Substitutions in a nanobody against a Gemmatimonadaceae toxin

The target, a toxin from a Gemmatimonadaceae bacterium or possibly one domain of it: MLLTYVLSSVARDDLLSIWAFTADRWDEDQADVYIDAIIVRFAWLTRNAGLWHERSELGDGIHSYPEESHVIIFRAVDAKLQIIRVPHASMDLDQHVP

The starting nanobody (VHH): DVQLVESGGGSVQAGGSLRLSCAASGRTSRLNAMAWFRQAPGKEREFVVAILLSGGATSYADSVKGRFTISVDNAKDTVYLQMNSLKPEDTAVYYCAATRFSTDAAELMRYWGLGTQVTVSS

This is the structural model for those sequences.
Amino acid sequence: MLLTYVLSSVARDDLLSIWAFTADRWDEDQADVYIDAIIVRFAWLTRNAGLWHERSELGDGIHSYPEESHVIIFRAVDAKLQIIRVPHASMDLDQHVP
Amino acid sequence: DVQLVESGGGSVQAGGSLRLSCAASGRTSRLNAMAWFRQAPGKEREFVVAILLSGGATSYADSVKGRFTISVDNAKDTVYLQMNSLKPEDTAVYYCAATRFSTDAAELMRYWGLGTQVTVSS
Repeated sequence: MLLTYVLSSVARDDLLSIWAFTADRWDEDQADVYIDAIIVRFAWLTRNAGLWHERSELGDGIHSYPEESHVIIFRAVDAKLQIIRVPHASMDLDQHVP
Repeated sequence: DVQLVESGGGSVQAGGSLRLSCAASGRTSRLNAMAWFRQAPGKEREFVVAILLSGGATSYADSVKGRFTISVDNAKDTVYLQMNSLKPEDTAVYYCAATRFSTDAAELMRYWGLGTQVTVSS
């Protein structure tokens, strides 16, 4: 069974921005690999709830998990994993999580 | 640089069967997921089924589980959708979609076919 997650519009835009930055800096093949690693992590998170990093300071039910130079911010809603944002690991999360 | 062509659509009575095909051509070696979506008149496009080409993992919408089966021809980059026990509610344009990513999310599909009509009459 593939995946039970949904992306917010902001998370989709984050992925597009990451792809564009990576492709410009290196190439499209590396951008594709980098983005696919993040996407595969979304699916992995749906199967590994015990490994989520709780981030209740960012809001009720908010969790995070690192992937490469980015952090996946998400919560469980209605039996689905809602992907909220994918900011760079060095960013101040208070400014980038709705 | 990838083209998807659906075929096999048509009209059938409720309880009948149809088999859709989606042939991928062009730069297909990097594709990793193929999927079927459908859209009925006046409704949002909805997910039907997906398959990961690298491992054969599948995902089905609840409304079609047990009735629809996706398969792939490893030699030809062709995906099939066997649709059994068809209902009037299955009436829609069926679209094939593909991506290089390991996903079934419509937002991450890169290539789309033009669609094939399936009509199920009661």

The site on the target is largely helical. It has an acidic stretch (Glu28, Asp29, Asp32, Asp36), a hydrophobic surface (Leu15, Leu16, Trp19, Ile35, Ile39, Val40) and the basic Arg12. Beside these lie Tyr5 and Leu7 on a strand and Thr4 in a loop. Residues are numbered sequentially along each chain, not by an antibody scheme. All structures and binding effects here are plausible computed guesses rather than measurements.

The starting nanobody engages the site mostly through CDR3, at positions 100 to 103, 107 and 108. Its Arg30 in CDR1 pairs with target Asp29, and its Leu52 and Ser59 in CDR2 rest on target Leu2. Each variant is made from the best design so far, called the template, and compared with it.

The F101W variant is expected to be a stronger binder. The nanobody's Phe101 packs against target Ile35, Asp36 and Ile39. Tryptophan keeps both isoleucines, reaches target Trp19 and hydrogen bonds to target Asp32. Its larger ring carries an NH donor that phenylalanine lacks, which probably suits a spot where hydrophobic surface meets a carboxylate. This variant becomes the template.

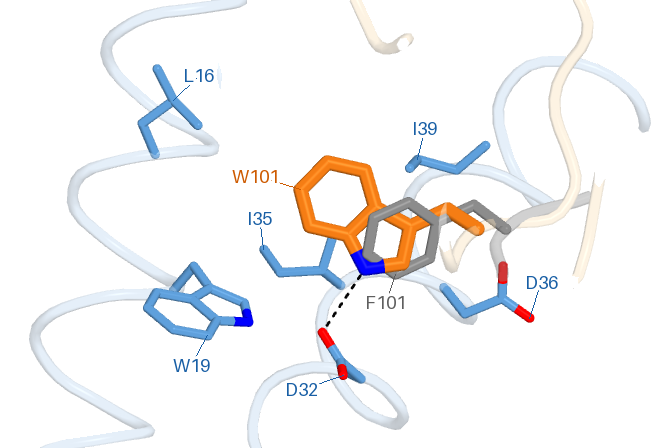
F101W with target Trp19, Asp32, Ile35 and Ile39, showing the old side chain in gray, the new one in orange and target residues in blue. Dashes in these pictures mark polar contacts in a single prediction; some don't hold up in repeat predictions, and the text doesn't count them.

With G55S, W101F and A106S together, predicted affinity is far lower. The model cannot place this nanobody reliably, so there are no new contacts to read. Neither Gly55 nor Ala106 of the template holds the target steadily, whereas phenylalanine removes the ring NH at 101. The starting design does dock with Phe101, however, so the serines may share the blame.

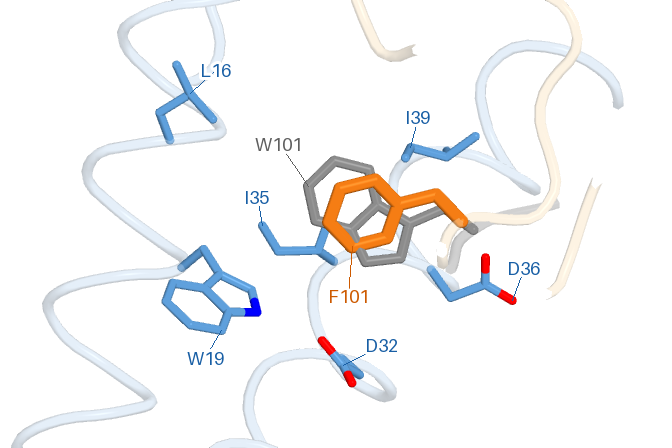
W101F among target Trp19, Asp32, Ile35 and Ile39.

The combination of R30M and W101Y is strongly disfavored by the calculation, and its pose is uncertain. Methionine cannot make the salt bridges that the nanobody's Arg30 forms with target Glu28 and Asp29. Tyrosine is aromatic and can donate a hydrogen bond, but its donor sits differently from tryptophan's. The two effects cannot be separated here.

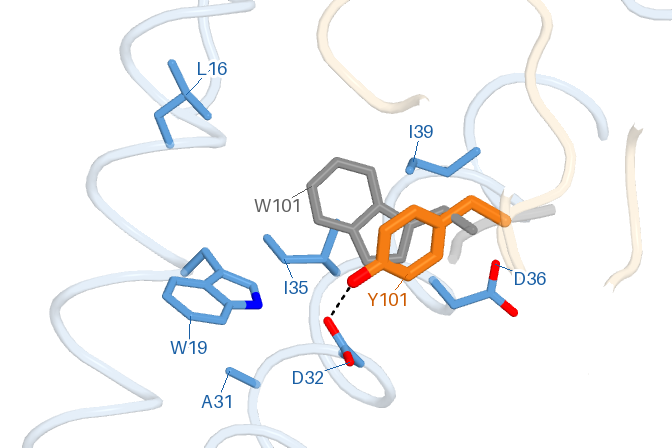
W101Y near target Trp19, Asp32, Ile35 and Ile39.

L108Y on its own sends computed binding sharply down. The template's Leu108, in CDR3, packs against target Leu7 and Ile39, while the tyrosine variant finds no dependable binding mode. A long, rigid ring with a polar tip may fit poorly against these aliphatic side chains.

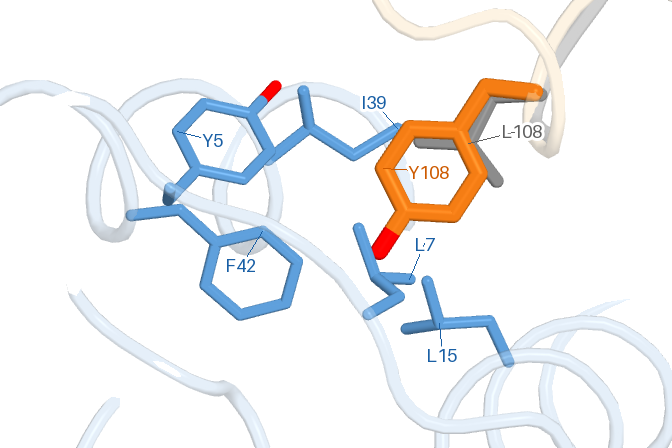
L108Y, laid onto the template's pose, with target Tyr5, Leu7, Leu15 and Ile39.

A105K outperforms the template in silico by a wide margin. The nanobody's Ala105 only grazes target Tyr5. Lysine packs against that tyrosine and hydrogen bonds to its backbone. The gain likely comes from its reach, with a hydrocarbon stem to lie along the residue and an amine to meet the edge of the strand. The template now carries Trp101 and Lys105.

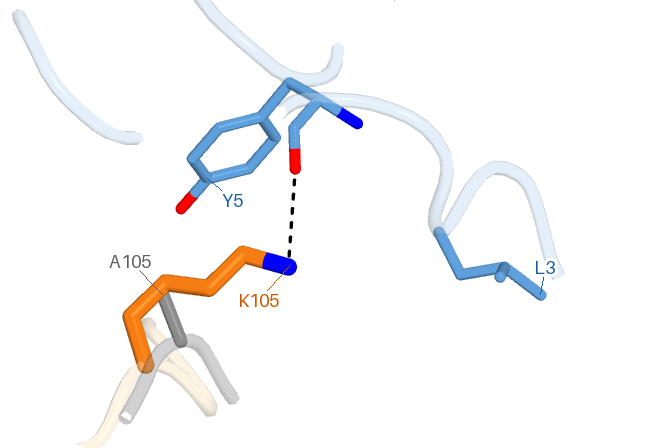
A105K beside target Leu3 and Tyr5.

A variant with S59Y and S102L is expected to be a much weaker binder, and it has no trustworthy pose. The template's Ser59 makes no lasting contact, but its Ser102 hydrogen bonds to target Asp36 through both backbone and side chain. Leucine has no hydroxyl to offer that acid, which is a plausible cause, although the tyrosine in CDR2 could also interfere.

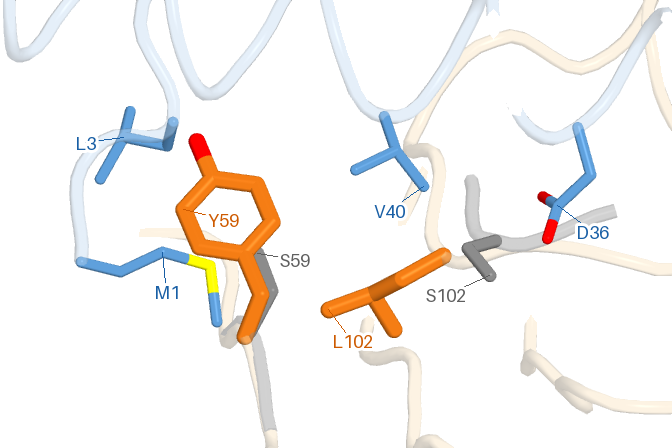
S102L and S59Y, laid onto the template's pose, with target Met1, Leu3, Asp36 and Val40.

Predicted affinity is higher with N32K, S102T and E107S. In CDR1, the nanobody's Asn32 hardly reaches target Asp36, whereas Lys32 forms a salt bridge with it. Thr102 preserves serine's hydrogen bonds to the same aspartate and adds packing on target Val40, as its extra methyl would allow. Ser107 gives up glutamate's packing on target Arg12 but retains the backbone hydrogen bond. The nanobody's Trp101 also gains contact with target Asp36. No single substitution can be credited, and all three enter the template.

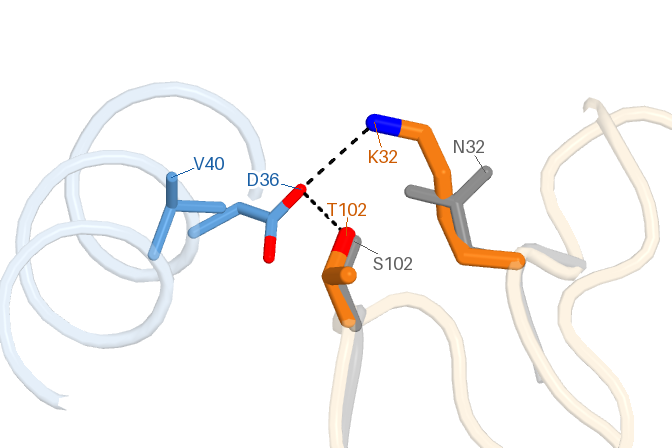
S102T and N32K with target Asp36 and Val40.

R100K leaves computed binding about where it was. The nanobody's Arg100 forms salt bridges with target Glu28 and Asp32 and packs on the latter. Lysine keeps only the packing, which suggests that these ion pairs add little net benefit, perhaps because water competes for the charges. The template retains arginine.

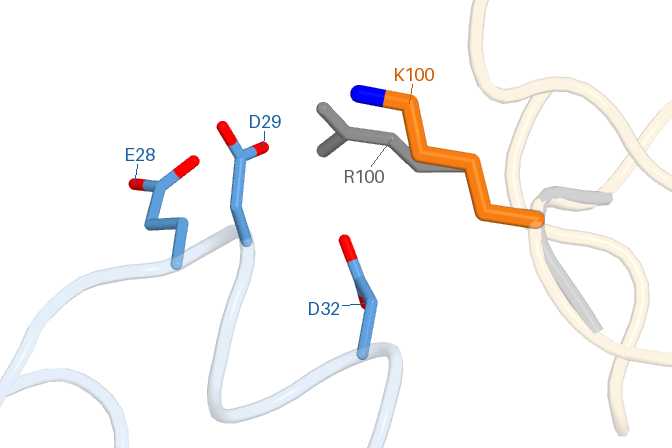
R100K facing target Glu28, Asp29 and Asp32.

K32R with T103D underperforms badly in silico, with no settled placement on the target. The template's Lys32 pairs with target Asp36, and its Thr103 hydrogen bonds to target Tyr5. Arginine keeps the positive charge but is bulkier, while aspartate brings a negative charge toward an already acidic site. Either could be responsible.

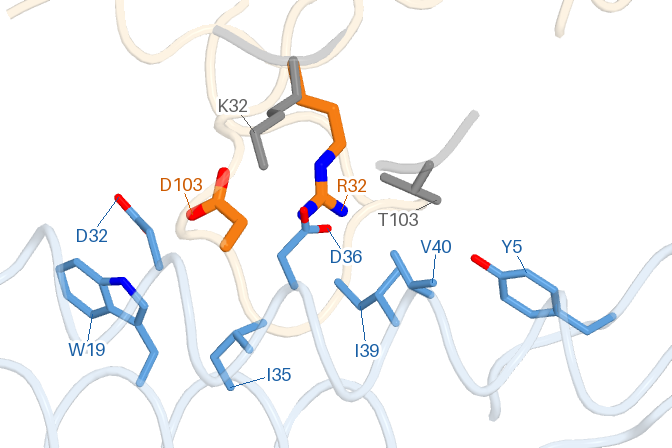
T103D and K32R, laid onto the template's pose, with target Tyr5, Asp36, Ile39 and Val40.

Combining W101R and R110K makes predicted affinity much lower. Arg101 forms a salt bridge with target Asp32 and still touches Ile35 and Ile39, but it loses tryptophan's packing on target Leu16, Trp19, Asp32 and Asp36. The nanobody's Arg110 packs on target Trp19 and pairs with Asp32, whereas Lys110 holds nothing steadily. Its Arg100 also loses the bridge to target Glu28 and the packing on Asp32. One new ion pair apparently cannot make up for these combined losses.

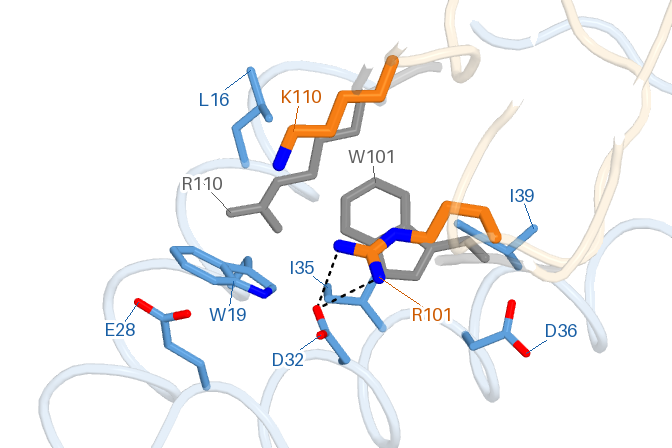
W101R and R110K with target Leu16, Trp19, Glu28, Asp32, Ile35 and Ile39.

The pair R30K and L52Y is favored by the calculation. Lys30 keeps arginine's salt bridge to target Asp29, without the packing. By this stage position 52 in CDR2 has no steady contact, whether leucine or tyrosine. Further off, the nanobody's Lys105 gains a hydrogen bond to target Thr4. Contacts at the substituted positions do not explain the improvement, but both substitutions are carried into the template.

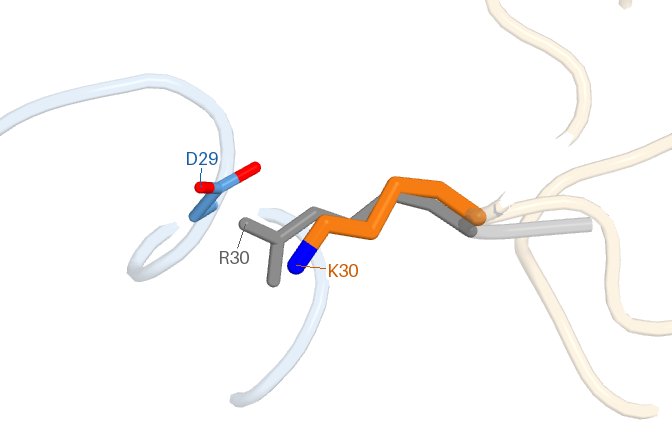
R30K next to target Asp29.

K30S makes no appreciable difference to predicted affinity. Serine loses the salt bridge to target Asp29, and the nanobody's Arg110 also loses the one it now makes with target Glu28. Neither pairing appears to be essential. Lys30 stays in the template.

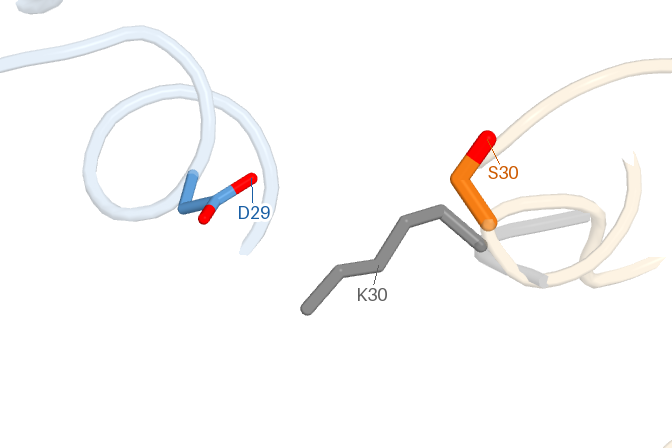
K30S next to target Asp29.

Computed binding goes down steeply with W101H and L108N, and the model offers no reliable complex. In the template, both positions pack on target Ile39, with Trp101 also covering target Trp19 and Ile35, and Leu108 covering target Leu7. Histidine is smaller and more polar than tryptophan, and asparagine is a polar residue of roughly leucine's size. Together they probably leave this hydrophobic surface poorly matched.

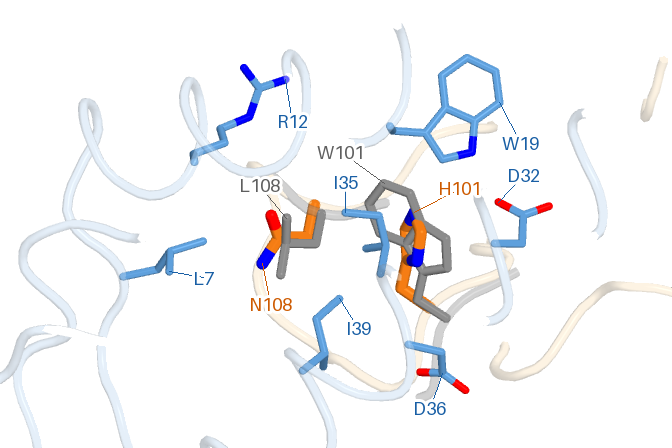
W101H and L108N, laid onto the template's pose, with target Leu7, Trp19, Asp32, Ile35 and Ile39.

T102L alone is heavily disfavored by the calculation. Leucine keeps the backbone hydrogen bond to target Asp36 and packs against it, but threonine's side-chain hydrogen bond and its contact with target Val40 are gone. The nanobody's Trp101 also loses its packing on target Asp36, and its Arg110 the bridge to target Glu28. Since serine and threonine both serve here and both leucine variants fare poorly, the position seems to need a small hydroxyl-bearing side chain.

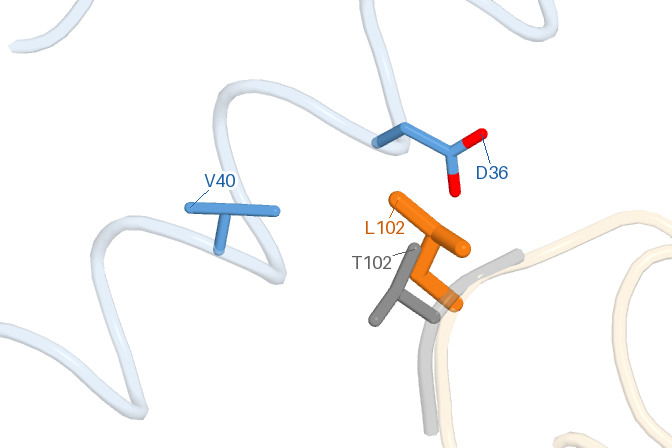
T102L with target Asp36 and Val40.

The variant carrying W101L, T103S and L108M is expected to be a far weaker binder. Leu101 still packs on target Ile35, Asp36 and Ile39, but has no contact with target Trp19 or Asp32. Ser103 only brushes target Tyr5 and Ile39, without threonine's hydrogen bond to the tyrosine. Met108 reproduces leucine's contacts with target Leu7 and Ile39. The nanobody's Ser107 and Arg110 also release target Arg12 and Glu28, respectively. The contacts point toward positions 101 and 103, though neither is isolated.

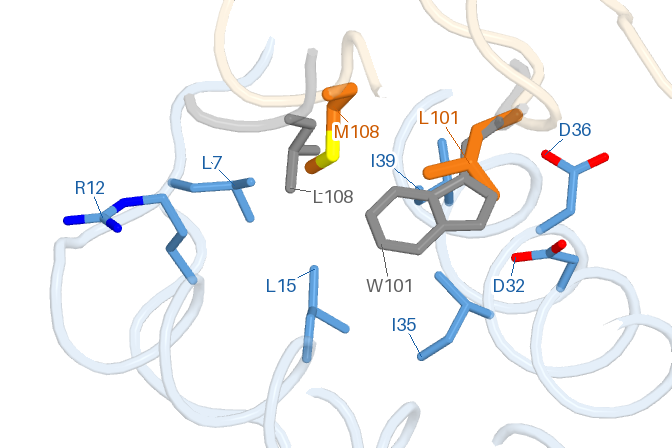
W101L and L108M with target Leu7, Asp32, Ile35 and Ile39.

With K105D, predicted affinity is lower. The template's Lys105 hydrogen bonds to target Thr4 and the Tyr5 backbone, and packs on Tyr5. Aspartate makes none of these contacts and only skims target Leu7. Nearby, the nanobody's Thr103 loses its bond to target Tyr5 and its Leu108 comes off target Ile39, although its Ser107 gains packing on target Arg12. Like alanine, aspartate is short and has no side-chain donor, which supports the idea that lysine's length and amine matter.

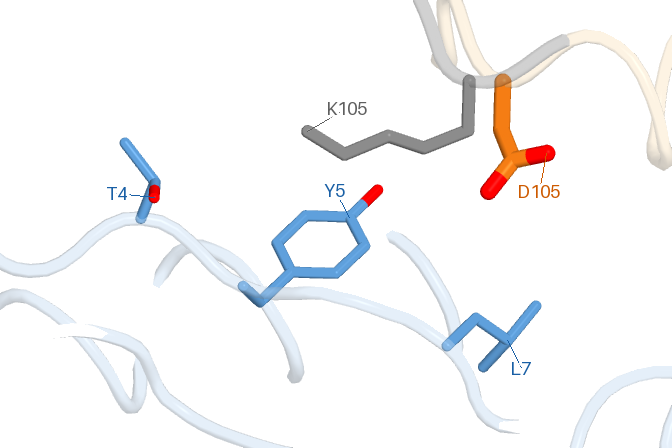
K105D with target Thr4, Tyr5 and Leu7.

T103V together with R110K greatly underperforms in silico, leaving the pose in doubt. Valine has threonine's shape but no hydroxyl to bond with target Tyr5. Lysine keeps the charge with which the nanobody's Arg110 pairs with target Glu28. That bridge disappears in the K30S variant at no clear cost, so suspicion leans toward the valine. Still, both variants with Lys110 fare poorly, and it cannot be cleared.

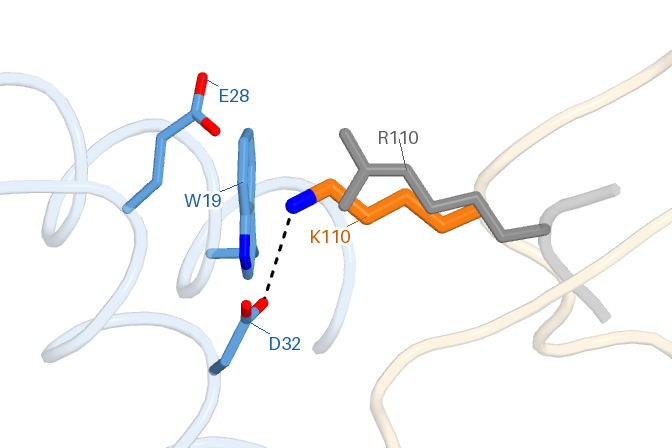
R110K near target Trp19, Glu28 and Asp32.

The calculation is essentially indifferent to R100Y. Tyrosine forfeits the salt bridges that Arg100 makes with target Glu28, Asp29 and Asp32, but still packs on Asp32. The nanobody's Arg110 loses its bridge to target Glu28, while its Arg27 picks up one with target Asp29 and its Lys30 packs there too, which may compensate. Arginine, lysine and tyrosine at 100 all share the packing, so that may count for more than charge. The template is unchanged.

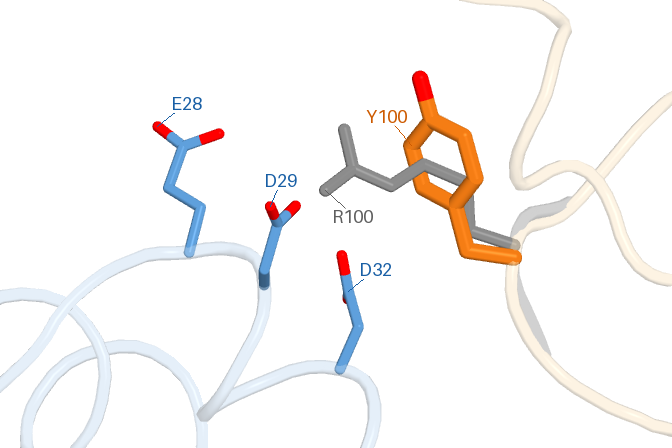
R100Y facing target Glu28, Asp29 and Asp32.

K30E performs about as well as the template in silico. Lysine's salt bridge to target Asp29 is lost, and glutamate makes no stable contact. Tolerance of both serine and a reversed charge suggests that this position is peripheral and can point away from the acid. The substitution is not kept.

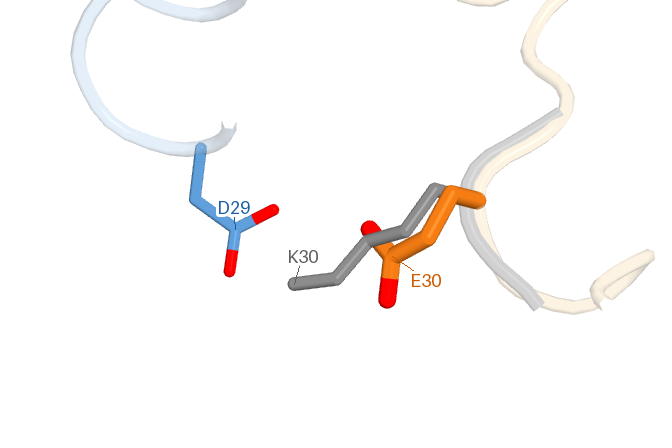
K30E next to target Asp29.

The best design overall carries R30K, N32K, L52Y, F101W, S102T, A105K and E107S. Its modelled interface is confident, and it is expected to be a much stronger binder than the starting nanobody.

Its sequence: DVQLVESGGGSVQAGGSLRLSCAASGRTSKLKAMAWFRQAPGKEREFVVAIYLSGGATSYADSVKGRFTISVDNAKDTVYLQMNSLKPEDTAVYYCAATRWTTDKASLMRYWGLGTQVTVSS

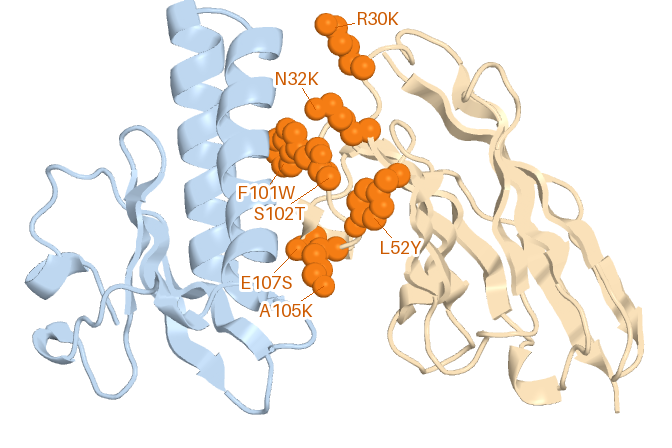
The final complex, with the target in pale blue, the nanobody in pale orange and the side chains that differ from the start as orange spheres.

The predictions favor a binder whose CDR3 covers the target's hydrophobic surface and supplies hydrogen bond donors along its edges. At nanobody position 101 they favor tryptophan, which spans target Trp19, Ile35 and Ile39 while bonding to Asp32. Position 102 calls for a small hydroxyl side chain facing target Asp36, with threonine also reaching Val40. Position 105 is best served by a long donor, lysine, against target Thr4 and Tyr5. Leucine at 108 suits target Leu7 and Ile39. Threonine at 103, bonded to target Tyr5, and lysine at 32, paired with target Asp36, also look worth keeping, as does arginine at 110, though these are only ever changed alongside other positions.

The calculations weigh against leucine at 102, tyrosine at 108 and a short or acidic residue at 105, and no variant that replaces Trp101 holds up. They put little value on salt bridges from nanobody positions 30 and 100 to target Glu28, Asp29 and Asp32. Acidic as this site is, predicted affinity seems to depend more on close packing and well-placed hydrogen bonds than on positive charge alone.